Side-chain substitutions in a minibinder against an SGNH/GDSL hydrolase

The binder covers a largely helical surface of an SGNH/GDSL hydrolase family protein from Pseudomonadota, where leucines and aromatic residues lie beside arginines and other polar side chains. Every structure and every effect on binding described here is a computational prediction, not a measurement.

Target sequence: MKYSLATLGLGPLLYAQGQRVRRTIPSLPEPDGQRHGSGGQGPRLRVLILGDSAAAGVGAPSQEHALSGQLLSHLGQHFTVQWRLVARTGDTTAQVITHLLAQAPETFDVALTSIGVNDVTARTGNARWVRQQRHLIETLTGRFGIRHVLLTRLPPMQHFPALPQPLRWYLGLRAGQLSALLHTLSADHPACEVLDINLPLRAEYIAEDGFHPAPPAYALWACAATKAILARHERGSGKEAMQKPARRTAAGPEHP

Starting minibinder, 63 residues: MNLTKEEVLLRFAILLFIAAEVGISKEEYKYLMGDQIKEVEEQANKNGLRKEFDKFMEELKKM

Computed backbone of the complex, before any changes:
Amino acid sequence: MKYSLATLGLGPLLYAQGQRVRRTIPSLPEPDGQRHGSGGQGPRLRVLILGDSAAAGVGAPSQEHALSGQLLSHLGQHFTVQWRLVARTGDTTAQVITHLLAQAPETFDVALTSIGVNDVTARTGNARWVRQQRHLIETLTGRFGIRHVLLTRLPPMQHFPALPQPLRWYLGLRAGQLSALLHTLSADHPACEVLDINLPLRAEYIAEDGFHPAPPAYALWACAATKAILARHERGSGKEAMQKPARRTAAGPEHP
Amino acid sequence: MNLTKEEVLLRFAILLFIAAEVGISKEEYKYLMGDQIKEVEEQANKNGLRKEFDKFMEELKKM
């Protein structure tokens, strides 16, 4: 026998643990607040925020304290920001694409995405993950005219208090692999970069469900996204020759 | 990070399970699992599990 009985038993165990988590963890609502708007001062910047429950702000008491509000607060110091939030709890990559394509056509300058936790829990394979993320990137850059796509890495699920072992470690490993595949994919697409976020391992950054970001985490996320957007904007405004399609240089350190 | 011996052995089993589940070839495991394997190798060495790590790597390469 090439594998131990313990290895063969992992599938049923992980499934049972997943079902137990779904039954015992409170379902936090998406917070109230506007899902589009305008604010700040300076040159116009059109921002699409796209994803699942974290992008929708689950874990914050209002959109003001979630990703959208925090991002507007930071970016508004530099731009007149026109923003739209397209996010729904539970969406896999395929469902995010469907949700996005149901929106009226509109042009944006930058997209910030947060997608993948539901792909991990749906046990999406590596090839399907890459194919669907490529399709999303092509939709954003083509149909929506976006020239800067910030792909937020999957969260460090190995640190989520809501998850029992061995499920917690299994999900963390899969999330890391899907994040590594995002880096590979973005290296081949000049509009894209992966947004890596270093959250302190402290209880105040996790919502009461032990799973979603709390407002301090949304603030750090928005700060990191703002830094990446500013860096790209400064480079683009001074260096039109850097836009040639053949150039695929890594933009210096992507990680904080 | 300090893992117990039991936790290290569990991580071997989980990594093998993932490789089988998603069909990671021996050509792909380095770039998809390389950091994860390095981390578990360090923990295996700290716990006196070098023989077990070598067996784990042998099983992984067969996939």

Residues belong to the binder unless assigned to the target. Helix 1 supplies most of the starting interface, with I14, F17 and I18 gathered around target Y170 and E21 paired with target R123. Helix 2 adds L32 and Q36. Each variant is made from the running best, initially the starting design, and compared with it.

1. F17R+L32E+E59D appears to impair predicted binding severely. F17 lies against target T7, L10, G11, L14 and Y170; arginine keeps only the target L10 contact and brings a like charge near target R123. E32 loses target L181, D59 gains a hydrogen bond to target Y3, and the binder shifts. Lost nonpolar packing and repulsion are plausible causes, though no substitution is isolated.

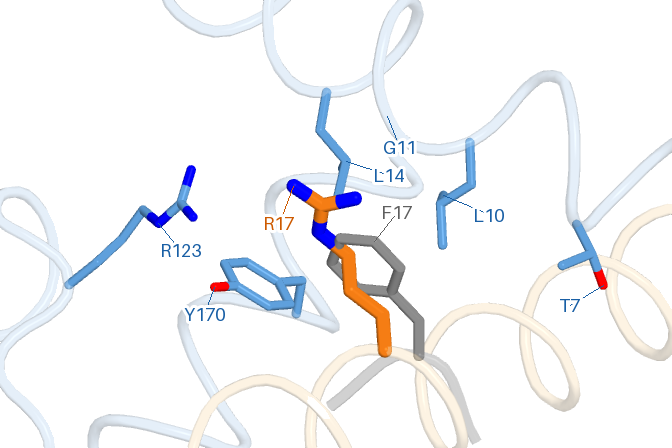
F17R beside target L10, L14, R123 and Y170, with the old side chain gray, the new one orange and target residues blue. Throughout, dashed lines are the polar contacts of just the one model drawn; the text follows the consensus of the predictions, so the two can differ.

2. The E21R+V22I+E59D variant is set against the running best, and its predicted binding is inferior. R21 gives up the salt bridge to target R123 and the hydrogen bond to target Y170. That loss seems to outweigh the closer packing of I22 against target N126 and R174 and a hydrogen bond from D59 to target Y3.

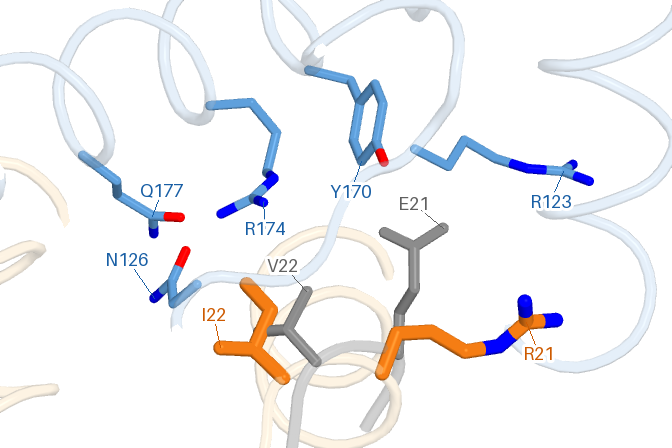
E21R+V22I with target R123, N126, Y170 and R174.

3. For predicted binding, I18E+V22E+Q36I is very harmful. No reliable bound arrangement emerges, so the new contacts are unknown. I18 normally rests against target Y170, L173 and R174, where burying a carboxylate could be costly, but the other substitutions may contribute.

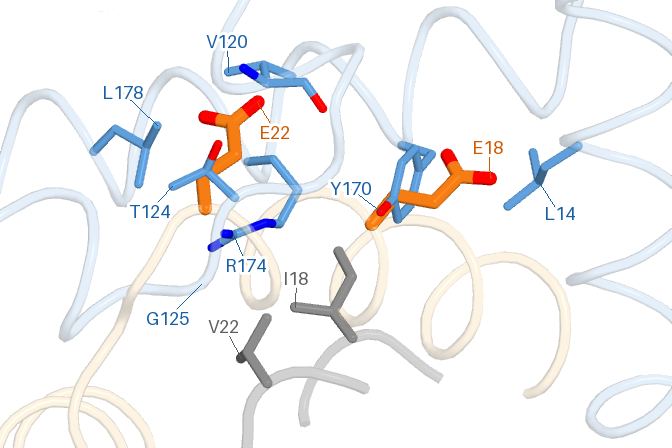
I18E+V22E, overlaid on the earlier pose, near target G125, Y170 and R174.

4. Q36I alone appears highly detrimental to modelled binding. Q36 lies against target L173, and with isoleucine the binder can no longer be placed with confidence. Although a nonpolar residue might seem suited to a leucine neighbour, branching close to the backbone may fit poorly here.

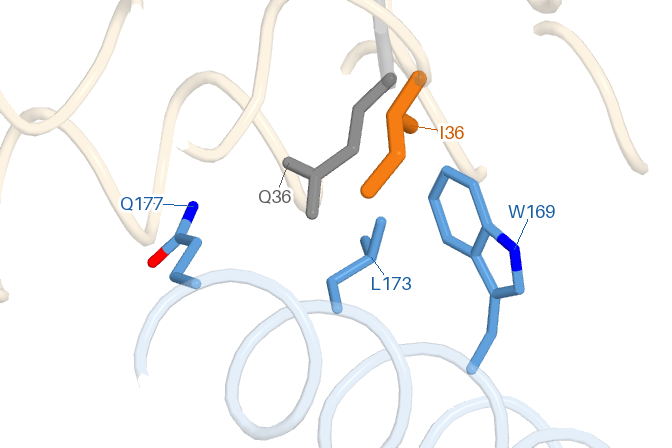
Q36I, overlaid on the earlier pose, with target W169, L173 and Q177.

5. Versus the running best, the Q36E variant is predicted to be about as good a binder, and it is not retained. Glutamate preserves the contact with target L173. Its shape closely matches glutamine's, suggesting that shape matters more than charge at this position.

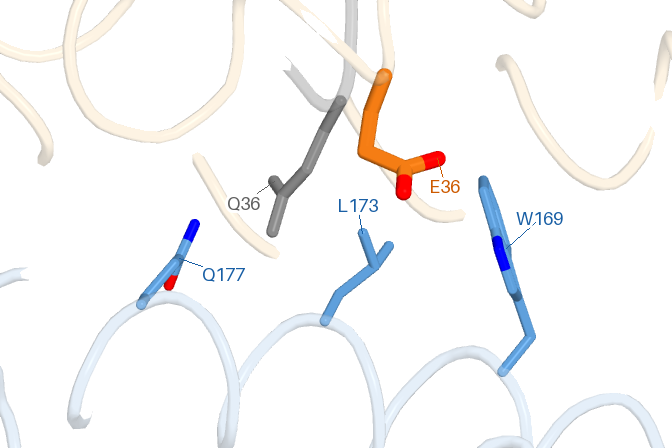
Q36E with target W169, L173 and Q177.

6. Relative to the running best, A13V+E21V+L32F makes the computed interaction much weaker. The complex is too uncertain to assign contacts. Valine cannot reproduce the polar bonds of E21, while V13 and F32 add bulk near target T7 and L181, respectively; any of these could be responsible.

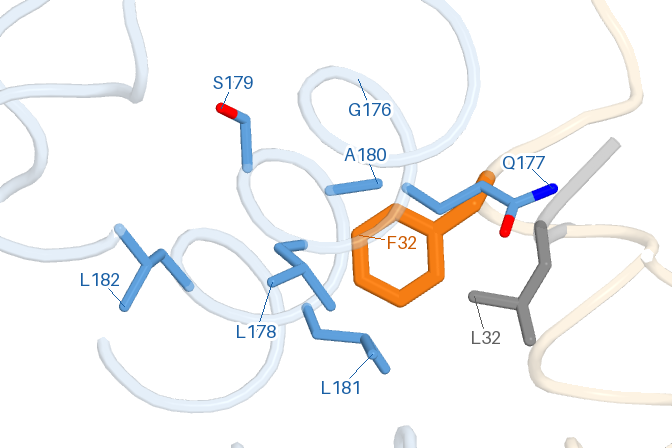
L32F, overlaid on the earlier pose, near target Q177, A180 and L181.

7. E21R alone appears to impair predicted binding greatly. No dependable pose remains, plausibly because a positive side chain replaces the acidic partner of target R123. The milder loss in variant 2 suggests that V22I, E59D or both partly compensate.

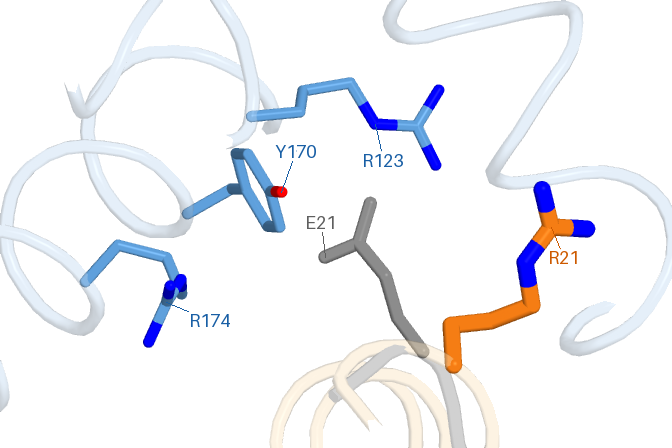
E21R, overlaid on the earlier pose, with target R123, Y170 and R174.

8. The F12M variant is set against the running best, and its predicted binding is superior. F12, in helix 1, has no consistent contact with the target, whereas methionine reaches target Y3. Its flexible chain may settle against the tyrosine in a way the rigid phenyl ring cannot. F12M is carried forward.

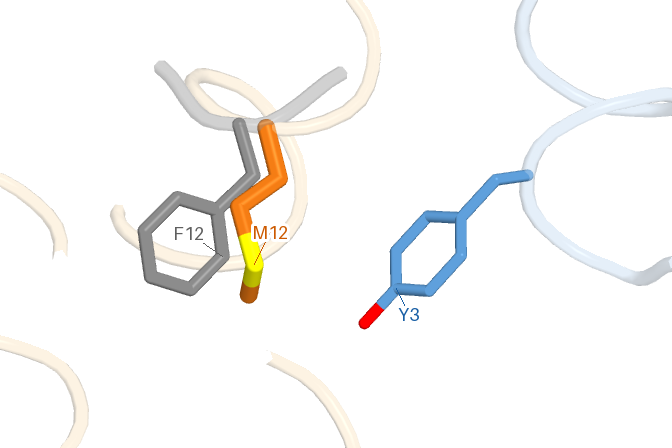
F12M with target Y3.

9. For modelled binding, R11Q+L16I+I18V is very harmful. In the running best, R11 meets target W169, L16 meets target Y3, and I18 sits among target Y170, L173 and R174. Shortening or reshaping these side chains may loosen helix 1, but there is no trustworthy pose to confirm this.

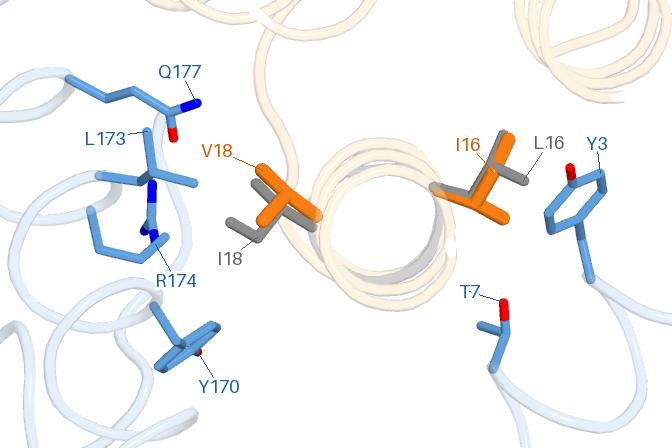
L16I+I18V, overlaid on the earlier pose, with target Y3, Y170, L173 and R174.

10. A13M+I14A+L32V appears strongly detrimental to predicted binding. The binder's placement becomes uncertain. Alanine removes most of the side chain that touches target L10, P166, W169 and Y170, and valine shortens the one against target Q177 and L181. Lost packing is a likely cause, although crowding by M13 is also possible.

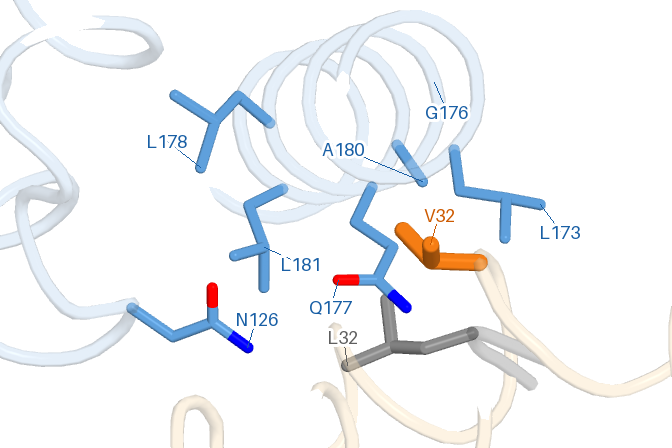
L32V, overlaid on the earlier pose, near target Q177, A180 and L181.

11. Versus the running best, the F17T+Q36V+F56I variant is expected to be by far the weaker binder. It yields no well-defined complex. The ring of F17 is removed, as is that of F56, which lies against target Y3 from helix 3. V36 also branches near the backbone, like the isoleucine in variant 4, so each substitution is a credible cause.

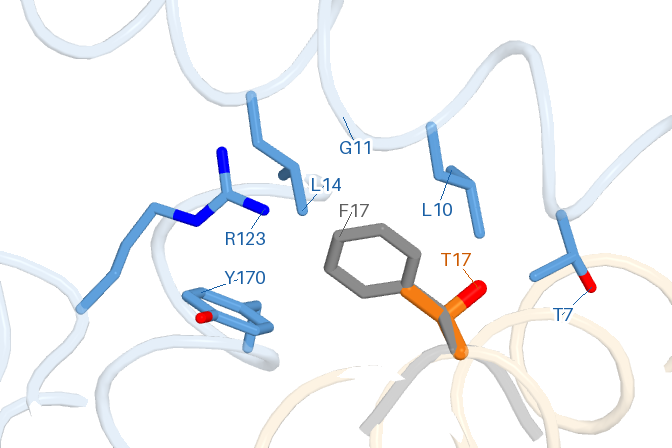
F17T, overlaid on the earlier pose, with target T7, L10, G11, L14 and Y170.

12. Relative to the running best, L32Q makes the predicted interaction weaker. The side chain leaves target Q177 and L181 and hydrogen-bonds to target N126. Contacts also change elsewhere: E7 and L10 gain target W169 as L15 loses it, I14 trades target L10 for target L173, and V22 loses target N126. The new bond apparently does not repay the loss of leucine's packing.

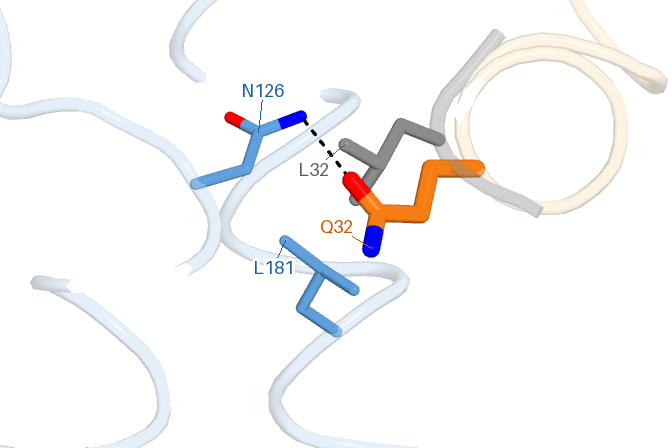
L32Q with target N126 and L181, the old binder overlaid on the new pose.

13. L10F appears to impair computed binding. The binder's leucine touches target P166, whereas phenylalanine lies against target L10 instead. The ring may be too bulky to keep the proline contact, and its new partner seems a poor replacement.

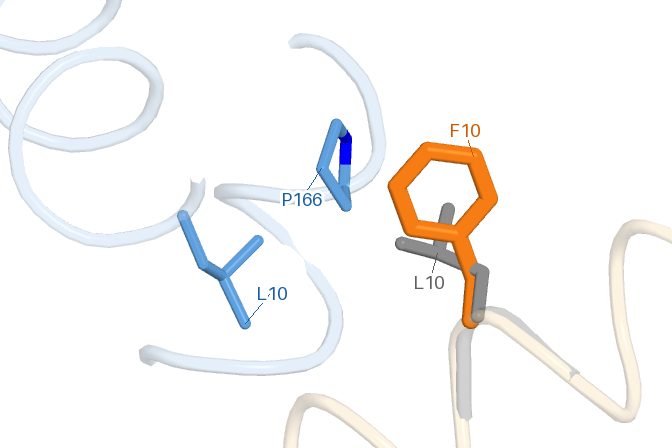
Binder substitution L10F with target L10 and P166.

14. The I18E+E21K+L32R variant is set against the running best, and its predicted binding is far inferior. No convincing pose is found. Nonpolar interface residues become charged, and the partner of target R123 turns positive. Harm from the latter would agree with variant 7, but the effects cannot be separated.

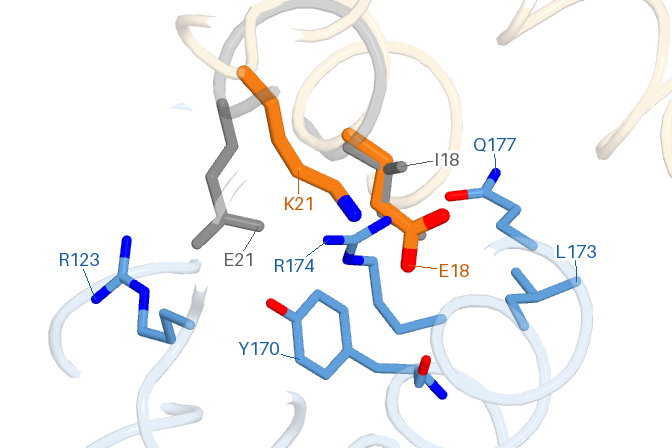
I18E+E21K, overlaid on the earlier pose, with target R123, Y170, L173 and R174.

15. For predicted binding, L10Q+V22Q+I24M is beneficial. Q22 keeps valine's contacts with target N126 and R174 and adds a hydrogen bond to the backbone of target N126. Q10 preserves the contact with target P166, while loop residue 24 only grazes target N126 and Q177 before and after. The added bond is a plausible source of the gain, though V22Q is not tested alone. All three substitutions are carried forward.

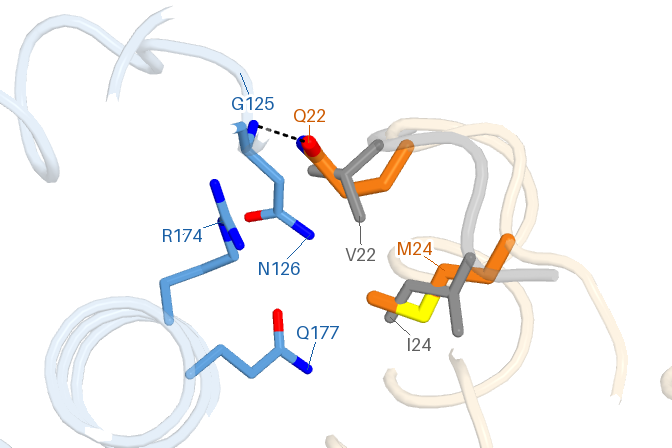
V22Q+I24M with target G125, N126, R174 and Q177.

16. I14L appears highly detrimental to modelled binding. Leucine keeps target L10 and W169 but exchanges target Y170 for target P166. The binder shifts, separating L15 from target W169 and Q22 from target N126, and breaking a backbone hydrogen bond between E52 and target Y3. Because the two side chains are isomers, the result suggests that isoleucine's particular shape helps seat helix 1.

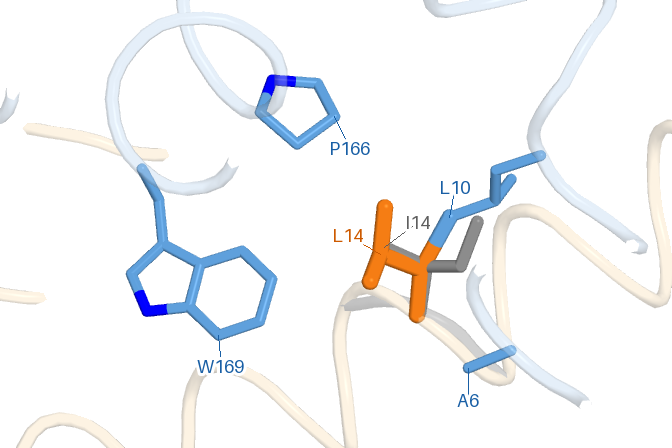
I14L with target A6, L10, P166 and W169, the old binder overlaid on the new pose.

17. Versus the running best, the M12I+F17W+Q22W variant is predicted to be much the weaker binder. I12 rests against target Y3, which M12 by now only brushes, and W17 retains the partners of F17. W22 leaves target N126 and hydrogen-bonds to target Y170. The binder moves: I14 loses target Y170, E21 loses its hydrogen bond to that residue, and I18 loses target R174. The bulky tryptophans may displace helix 1, although no substitution is isolated.

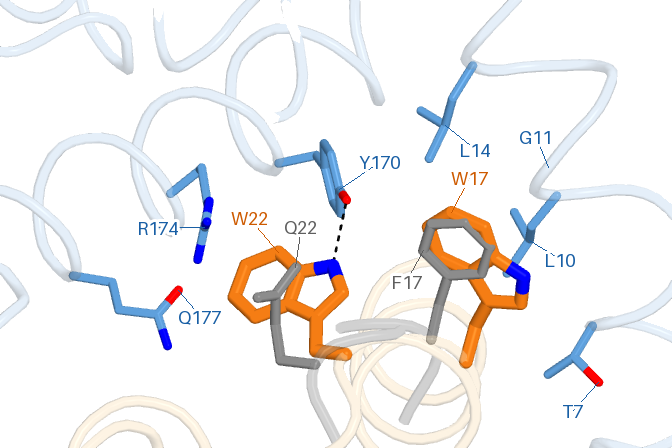
F17W+Q22W with target T7, L10, L14, Y170, R174 and Q177.

The best design overall is variant 15, which carries L10Q+F12M+V22Q+I24M and is predicted to bind far better than the starting design.

Final sequence: MNLTKEEVLQRMAILLFIAAEQGMSKEEYKYLMGDQIKEVEEQANKNGLRKEFDKFMEELKKM

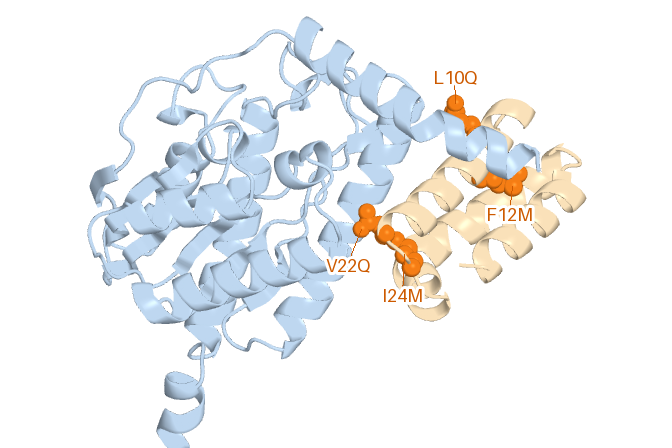
The whole final complex, with the target pale blue, the binder pale orange and side chains that differ from the start as orange spheres.

In this confidently modelled complex, helix 1 carries most of the interface. The predictions favor a closely fitted nonpolar core: isoleucine at 14 against target L10, W169 and Y170, phenylalanine at 17 across the target's N-terminal helix, and isoleucine at 18 beside target Y170 and L173. Support for F17 and I18 comes only from combined substitutions. Next to this core, they favor glutamate at 21, which keeps its hydrogen bond to target Y170 although the final model lacks the earlier salt bridge, and glutamine at 22 to reach the backbone of target N126.

Around the edges, the predictions favor methionine over phenylalanine at 12, leucine or glutamine at 10 against target P166, leucine at 32 against target Q177 and L181, and glutamine or glutamate at 36 against target L173. R11 and L15 cover target W169, Y31 hydrogen-bonds to target A180 and T184, and L9, E52 and K55 surround target Y3. The predictions disfavor positive charge at 21, leucine at 14, isoleucine at 36, glutamine at 32 and phenylalanine at 10. Less directly, they also argue against charged or smaller residues in the core and against tryptophans at 17 and 22 together.